Scientist: The target is a TPM domain-containing protein from Bacteroidota, possibly just one domain of it. Where does our minibinder sit?

Colleague: A binder strand pairs with an exposed target strand, while the binder's helices cover a neighbouring aromatic patch. The structures and effects we discuss all come from computation, with none measured in an experiment.

Scientist: Here is the target: MPTARNFFDQTEQHMLIEAIAQAELETSGEIRLHIENFCFGNEIKRSEKVFTKLNMHKTKERNGVLIYIATFSKKIAVVGDEGIHQKLGNEFWQKLVNELIKDFRENRKAPALAKCILACGEQLGKFFPIKSDDENELTNTISF

And here is the starting binder: VTKFTEEEIREFLELFLDFLEQMRELEEDERDGDDDDGPRGYVVAFDWDGDREARIRWTNDDDYDDDLDDIEKFLNFFISMLYKLLFID

This is the structural model for those sequences.
């Protein structure tokens, strides 16, 4: 049974962790992947709650990005905070989700998430480059 | 002959306990109300196994209606799995 903790095998988890680390290398922004089993009802509201529970709203530039997955509910959400959305606009998010949906439905879930993470990181690096006084996140892990 | 391995049974029990905890969290969130500190940007959301179109929304829009059917769906899943676990052959 595909639970949140075994939805991706260890190779796939390493791919995703490395994608997060790569995406955050040159930005003050934060990217997190949260995977849980169930989302009751509205995945938009749940992902916003998770965003807050992970303290992602506390970035200086409001530039956090959460990728939320509910495995048994088969729901996914990508949350971009105010700072990053003001830079990117709707066309970026629409393109991002269209590619993600296609690959998820074709069972290429880990590569699709890695592409999504790296796409967000590229934009974060462009608009929110790391400053000399920004210290690194020490650990970029998947939240469960 | 058992239809499920010990590992499968353990995974099922862990999943069911998590389902109960997430239901408790949902009830807790409703009592606390919404936090004003949440994200103030956009959410892109979709069901990867469903027919629904992807949704892009500004946070704090209050309008999705497909709630609660998921709870009943998952209860039926757990009942079905419990029935299968009780079946020996």
């Amino acid at each position: 049974m595909p639970t949140a903790r075994n939805f991706f095998d260890q190779t796939e988890q390493h791919m995703l962790i490395e994608a997060i680390a790569q995406a955050e290398l040159e930005t003050s922004g934060e990217i997190r992947l949260h995977i849980e089993n169930f989302c009751f009802g509205n995945e938009i509201k749940r992902s916003e709650k998770v965003f807050t529970k992970l303290n992602m709203h506390k970035t200086k530039e409001r530039n956090g990005v959460l990728i939320y997955i509910a495995t048994f509910s088969k729901k996914i959400a990508v949350v971009g905070d105010e700072g990053i959305h003001q830079k990117l606009g709707n066309e970026f998010w629409q393109k991002l989700v269209n590619e993600l949906i296609k690959d998820f439905r074709e069972n290429r879930k880990a590569p699709a998430l890695a592409k999504c993470i790296l796409a967000c990181g590229e934009q974060l690096g462009k608009f929110f480059p790391i400053k000399s006084d920004d210290e690194n996140e020490l650990t970029n892990t998947i939240s469960f | 002959v058992t239809k499920f391995t010990e590992e499968e049974i353990r995974e099922f029990l862990e999943l069911f306990l998590d389902f109960l905890e997430q239901m408790r969290e949902l009830e807790e969130d409703e009592r606390d109300g919404d936090d004003d500190d949440g994200p103030r940007g956009y959410v892109v959301a979709f069901d990867w196994d469903g027919d629904r179109e992807a949704r892009i929304r500004w946070t704090n829009d209050d309008d999705y209606d497909d709630d609660l059917d998921d709870i009943e769906k998952f209860l039926n899943f757990f009942i079905s799995m419990l029935y299968k676990l009780l079946f020996i052959d």

Take D to P at position 67, in the binder's second helix. The aspartate only grazes the target's G41 and N42.

Colleague: Predicted affinity rises, and we keep the swap. Proline rests against the target's F40, probably a better partner for its nonpolar ring than for a charge.

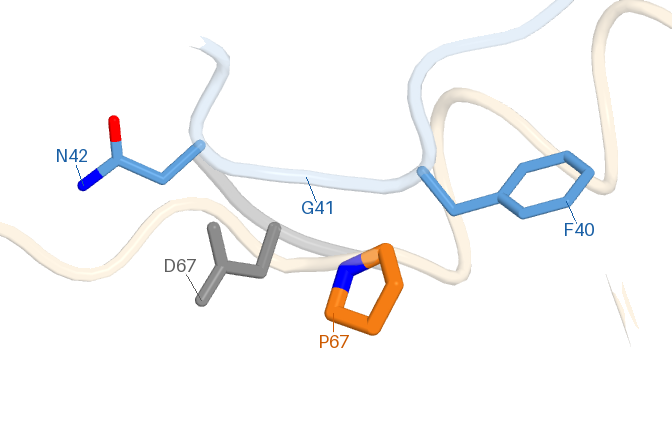
D to P at position 67 near the target's F40, G41 and N42, with the old side chain gray, the new one orange and target residues blue. In every panel, a dashed line is a polar contact in that particular model; the text goes by what most predictions agree on, which may be fewer bonds.

Scientist: What about F to R at 46, D to N at 49, W to H at 58 and F to H at 77? The binder's F46 lies among the target's I76, V97, L100, I101 and F104. D49 pairs with target K74, W58 touches H85, and F77 touches M1 and F72.

Colleague: Predicted affinity falls. Arginine brings charge into a hydrophobic pocket near the target's R105, the K74 salt bridge disappears, and binder H58 has no steady partner. Any of these could contribute.

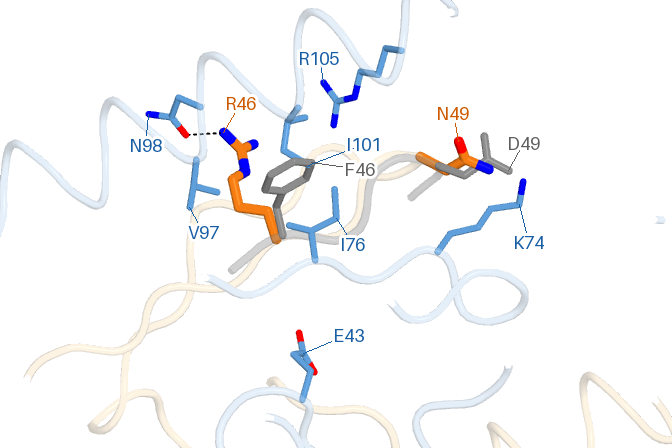
F to R at 46 and D to N at 49, with target residues including K74, I76 and R105.

Scientist: And V to A at 44, in the pairing strand? Valine touches the target's V78, W93 and V97.

Colleague: Predicted affinity holds steady, so valine stays. Alanine loses W93 but retains V97 and the backbone hydrogen bond to V78, which may matter more than bulk.

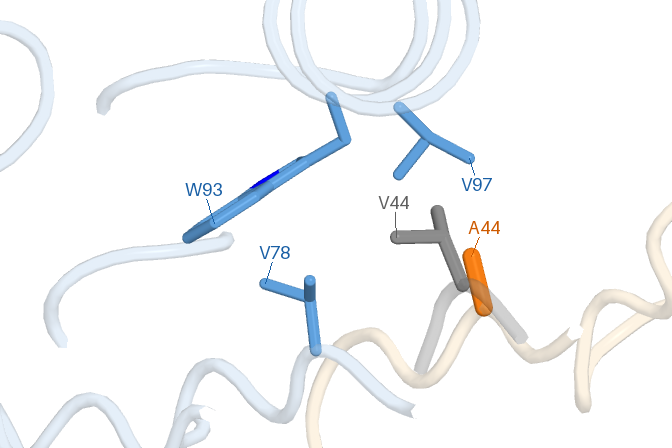
V to A at 44, with the target's V78, W93 and V97.

Scientist: Suppose three loop residues change: D to Y at 49, R to Y at 52 and D to Y at 65. The first two form salt bridges with the target's K74 and E43, and the third touches G41 and N42.

Colleague: The variant falls in predicted affinity. Binder Y52 reaches target I101 and Y65 keeps the aspartate's packing, but that probably cannot repay two lost salt bridges.

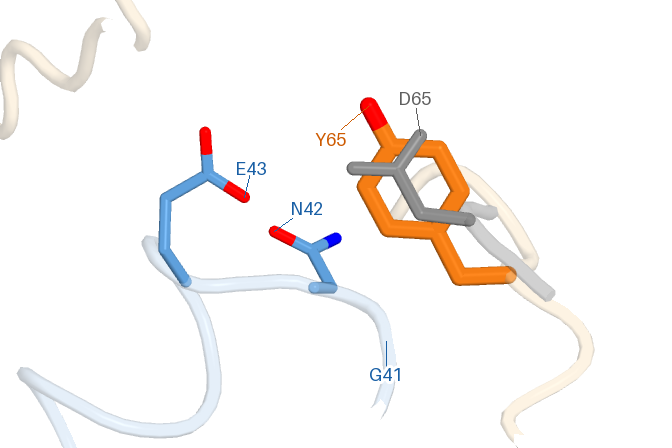
D to Y at 65, with the target's G41, N42 and E43.

Scientist: Next come Q to N at 22, L to V at 26, R to Q at 55 and I to L at 71. The binder's Q22 hydrogen-bonds to the backbone of target F38. Q22, L26 and I71 all touch F40, and R55 pairs with E43.

Colleague: Predicted affinity falls sharply. The F38 hydrogen bond and that salt bridge vanish, and binder L71 hardly reaches F40. Shorter or reshaped side chains seem to loosen several contacts together.

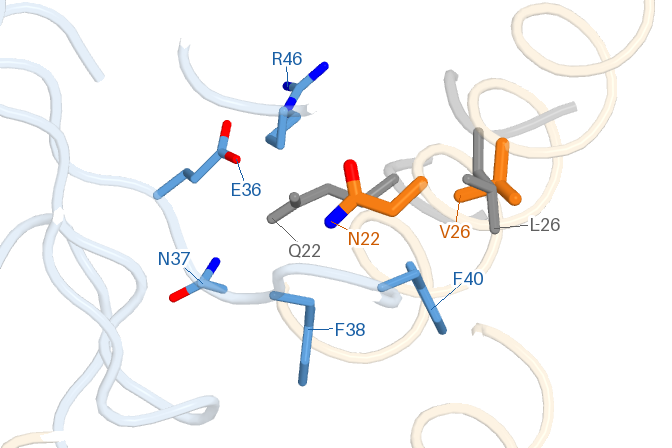
Q to N at 22 and L to V at 26, with target residues including F38 and F40.

Scientist: How about L to M at 26, R to K at 40, G to S at 41 and F to L at 74? The binder's L26 and F74 cover the aromatic patch, R40 pairs with target E82, and G41 makes little contact.

Colleague: Here predicted affinity falls. The patch stays covered and serine hydrogen-bonds to the target's E48, but lysine meets E82 only through its backbone. The missing salt bridge is one possible cause.

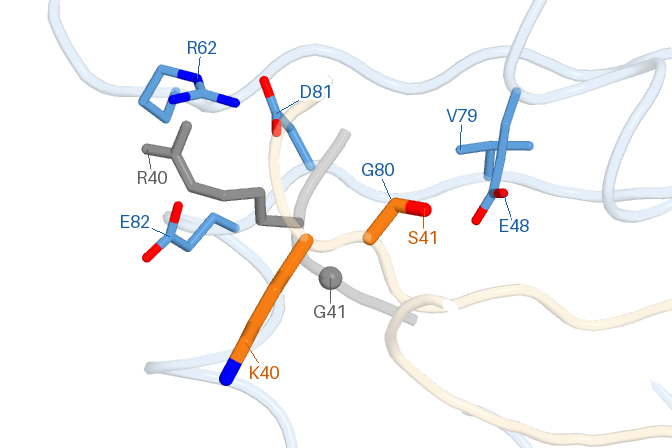
R to K at 40 and G to S at 41, with target residues including E48 and E82.

Scientist: Consider Q to R at 22, M to V at 23 and I to V at 56. The first two sit against the target's F40, Q22 also binds F38, and I56, in the binder's second strand, touches Q94.

Colleague: Predicted affinity rises, making this the best design so far. Binder R22 and V23 still cover F40, while V56 meets the target's W93, Q94 and V97. A closer fit to that helix may help, though no swap is tested separately.

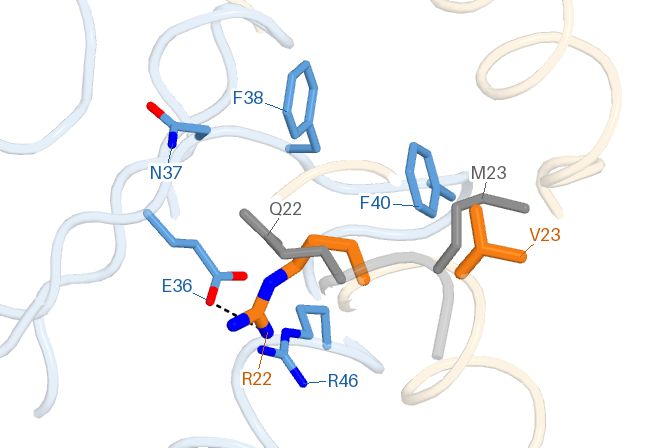
Q to R at 22 and M to V at 23, with target residues including F38, F40 and R46.

Scientist: What does D to E at 29 do? This first-helix aspartate pairs with the target's R46 and K53 and touches K49.

Colleague: It leaves predicted affinity about level and isn't kept. Glutamate makes the same contacts, suggesting either acid serves.

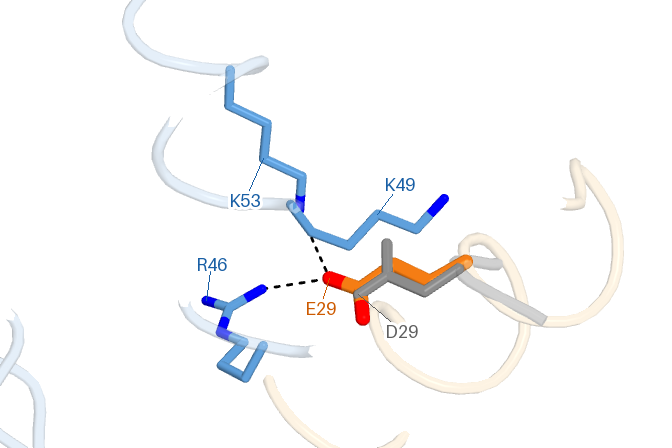
D to E at 29, with the target's R46, K49 and K53.

Scientist: Then L to E at 15 with F to Y at 46? Leucine touches the target's M1, N37, F38 and F72, and phenylalanine fills its pocket.

Colleague: With that pair, predicted affinity falls. Glutamate loses the target's F38. Tyrosine hydrogen-bonds to R105 but leaves V97, L100 and F104. Both plausibly sacrifice hydrophobic packing.

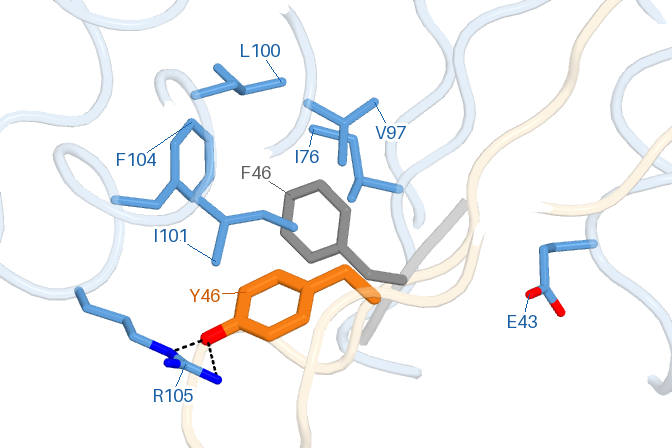
F to Y at 46, with target residues including V97, F104 and R105.

Scientist: Take G to L at 41 with V to A at 44. The loop glycine only brushes the target around D81, and valine touches W93 and V97.

Colleague: Predicted affinity rises, and both carry forward. Leucine settles against the target's E48, F51, V79 and D81. Since the alanine alone was neutral earlier, leucine filling unused space is the likelier cause.

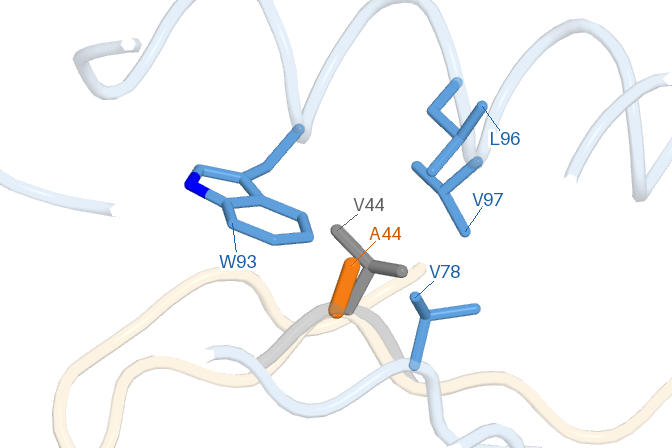
V to A at 44, with the target's V78, W93, L96 and V97.

Scientist: What of L to R at 15, E to K at 25, L to E at 26 and V to H at 43? The leucines cover the aromatic patch, E25 pairs with the target's R46 and K53, and V43 touches I44 and V79.

Colleague: There is a large fall in predicted affinity. Binder E26 takes over the salt bridges from position 25, and H43 adds target E48. But positions 15 and 26 both leave the aromatic patch, which is probably costly.

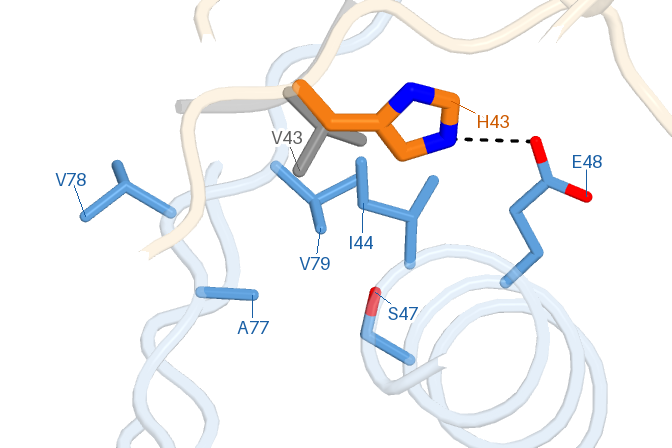
V to H at 43, with target residues including I44, E48 and V79.

Scientist: And D to P at 37 with E to P at 53? Neither loop residue has a steady target contact.

Colleague: Predicted affinity barely moves, and neither is kept. The prolines also make almost no contact, which may explain it.

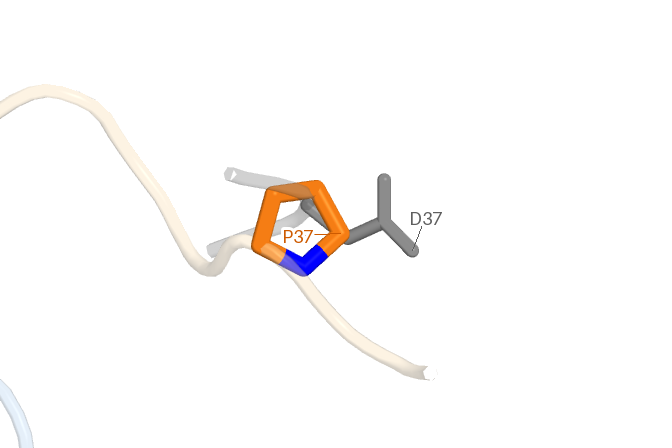
D to P at 37, with no target residue close enough to draw.

Scientist: What about Y to F at 42? This strand tyrosine touches the target's H85, N90 and W93, and hydrogen-bonds to N90.

Colleague: Predicted affinity is essentially unchanged, so tyrosine stays. Phenylalanine retains the packing and the backbone bond to target G80, so the hydroxyl looks dispensable.

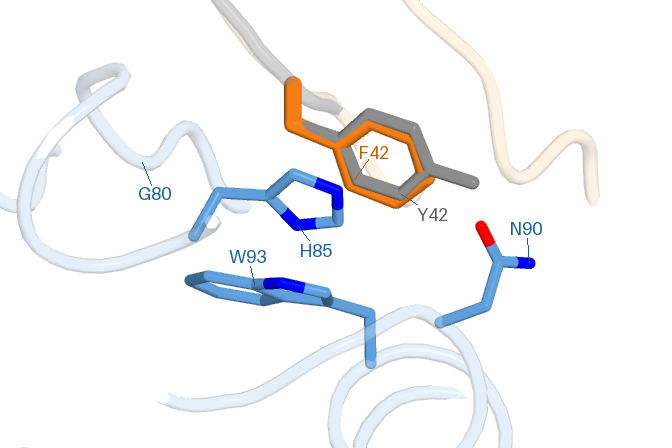
Y to F at 42, with the target's G80, H85, N90 and W93.

Scientist: Suppose F to L at 46 comes alone, in the pocket between the target's I76 and F104.

Colleague: Predicted affinity falls. Leucine touches the target's V97 and I101 but stops packing against I76, L100 and F104. It may fit this pocket less well than the ring.

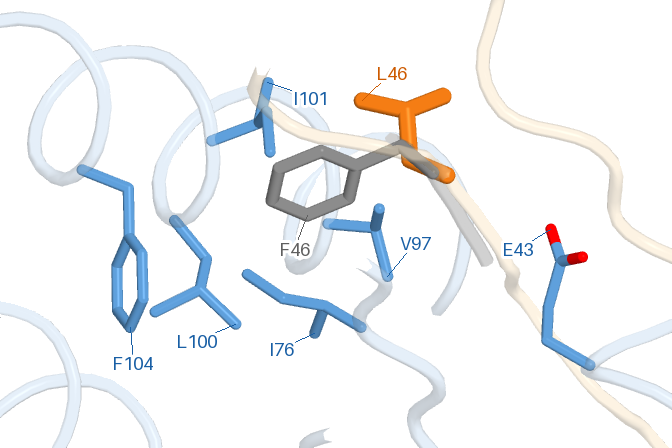
F to L at 46, with target residues including I76, L100 and F104.

Scientist: And F to A at both 46 and 74? One ring fills that pocket, and the other touches the target's F38, F40, F72 and S73.

Colleague: Predicted affinity stays about the same, and the swaps aren't kept. Binder A46 packs only against I101, and A74 against F38 and F72. The contacts don't explain this tolerance, so lost bulk alone cannot account for the leucine result.

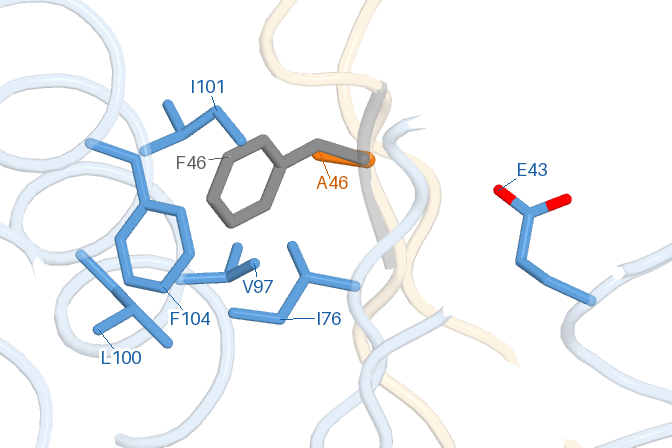
F to A at 46, with target residues including I76, I101 and F104.

Scientist: Now P to R at 39, D to S at 63, D to N at 66 and I to V at 71. The binder's P39 touches target H57, D63 bonds through its backbone to N42, D66 grazes G41, and I71 touches F40.

Colleague: Predicted affinity rises, giving a new best design so far. Arginine adds contact with the target's R62 despite their like charges, and valine retains F40. The binder's Y64 and D65 now hydrogen-bond to target N42. Removing two acids may help that loop settle, but the credit can't be divided.

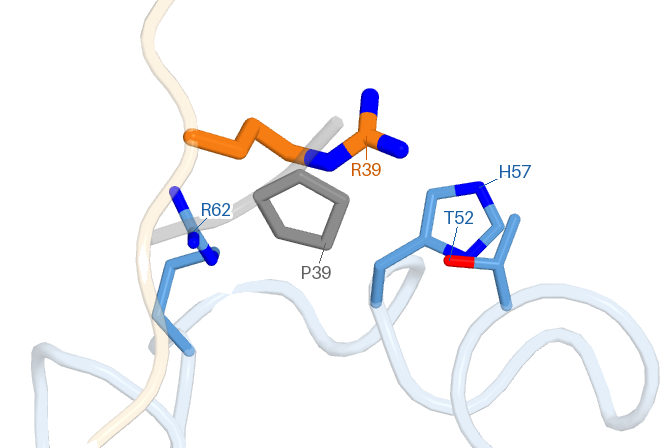
P to R at 39, with the target's T52, H57 and R62.

Scientist: What if D to E at 34 accompanies F to A at 46 and 74? The aspartate has no steady partner, and the rings occupy the pocket and aromatic patch.

Colleague: This time predicted affinity falls. The alanines shed packing as before, and glutamate touches nothing steadily. The underlying design has also changed, so the glutamate can't be singled out.

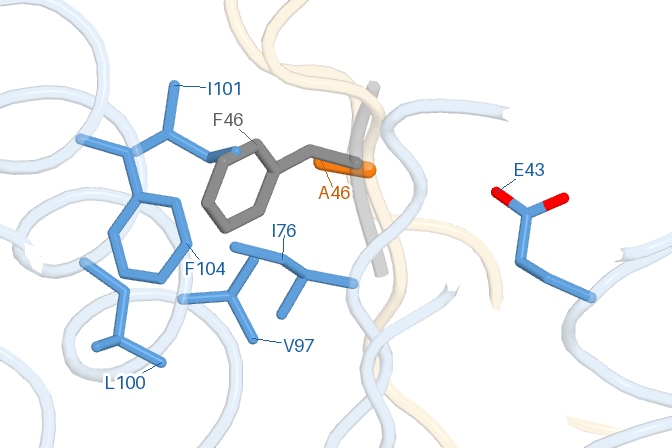
F to A at 46, with target residues including V97, L100 and I101.

Scientist: How about V to L at 23, L to Y at 41 and P to Y at 67? The binder's V23 and P67 touch target F40, and L41 sits by F51 and V79.

Colleague: Predicted affinity falls steeply. Their contacts persist and Y41 adds the target's T52, but hydrogen bonds to F38 and N90 disappear elsewhere. All three side chains grow, so crowding is a possibility.

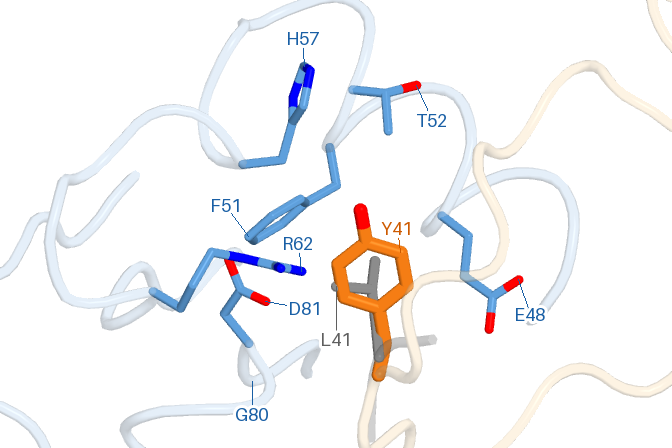
L to Y at 41, with target residues including E48, F51 and T52.

Scientist: Consider F to I at 19, F to W at 46, W to Y at 58 and F to D at 74. The binder's F19 and F74 cover the aromatic patch, F46 fills its pocket, and W58 touches the target's E82 and H85.

Colleague: The fall in predicted affinity is large. Isoleucine keeps its contacts, tryptophan trades the target's F104 for V78, and tyrosine hydrogen-bonds to H85. Aspartate gains hydrogen bonds too, but placing charge against the target's F38 and F40 may cost more.

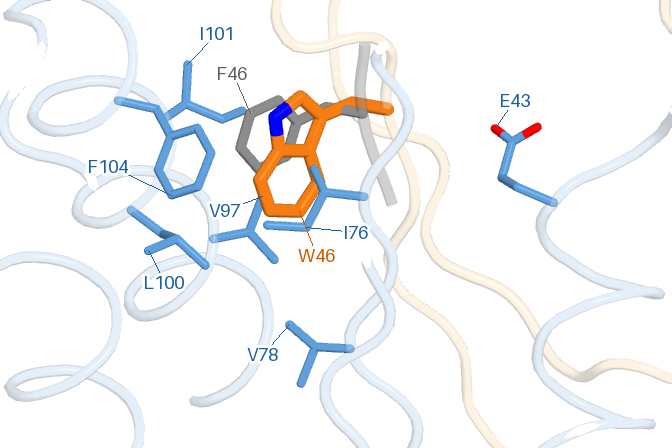
F to W at 46, with target residues including V78 and F104.

Scientist: Which design is best overall?

Colleague: The one carrying binder R22, V23, R39, L41, A44, V56, S63, N66, P67 and V71. Its predicted affinity is far above the starting design's, and its modelled interface is confident.

Its sequence is: VTKFTEEEIREFLELFLDFLERVRELEEDERDGDDDDGRRLYVAAFDWDGDREARVRWTNDDSYDNPLDDVEKFLNFFISMLYKLLFID

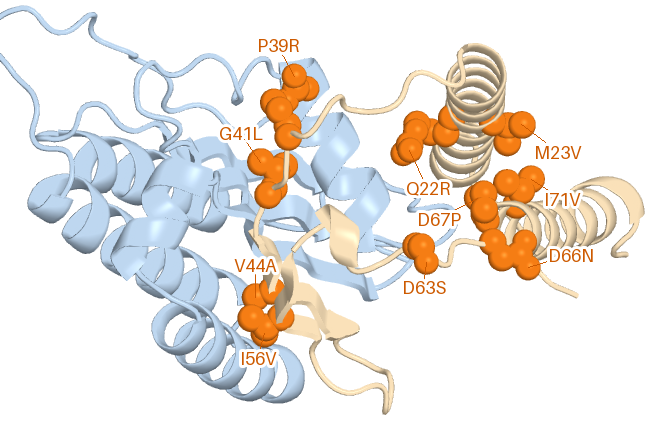
The final complex, with the target pale blue, the binder pale orange and side chains that differ from the start as orange spheres.

Scientist: So what does this target want from a binder?

Colleague: The predictions favor backbone pairing of binder positions 42, 44, 46 and 48 with the target's G80, V78, I76 and K74. They favor leucine at 41, a ring at 42 and phenylalanine at 46, although alanine there was tolerated once. Position 44 can be small. Binder W48 makes broad contact but was never varied.

Over the target's F38, F40 and F72, they favor nonpolar side chains at binder 15, 19, 23, 26, 71 and 74, with proline at 67. Around the edges, the best design has acids at 25, 29 and 49 facing target lysines and arginine, and arginines at 40, 52 and 55 facing glutamates.

They argue against replacing those nonpolar residues with charges, stripping the edge salt bridges, or enlarging several packed side chains together, though these cautions rest on variants with several swaps.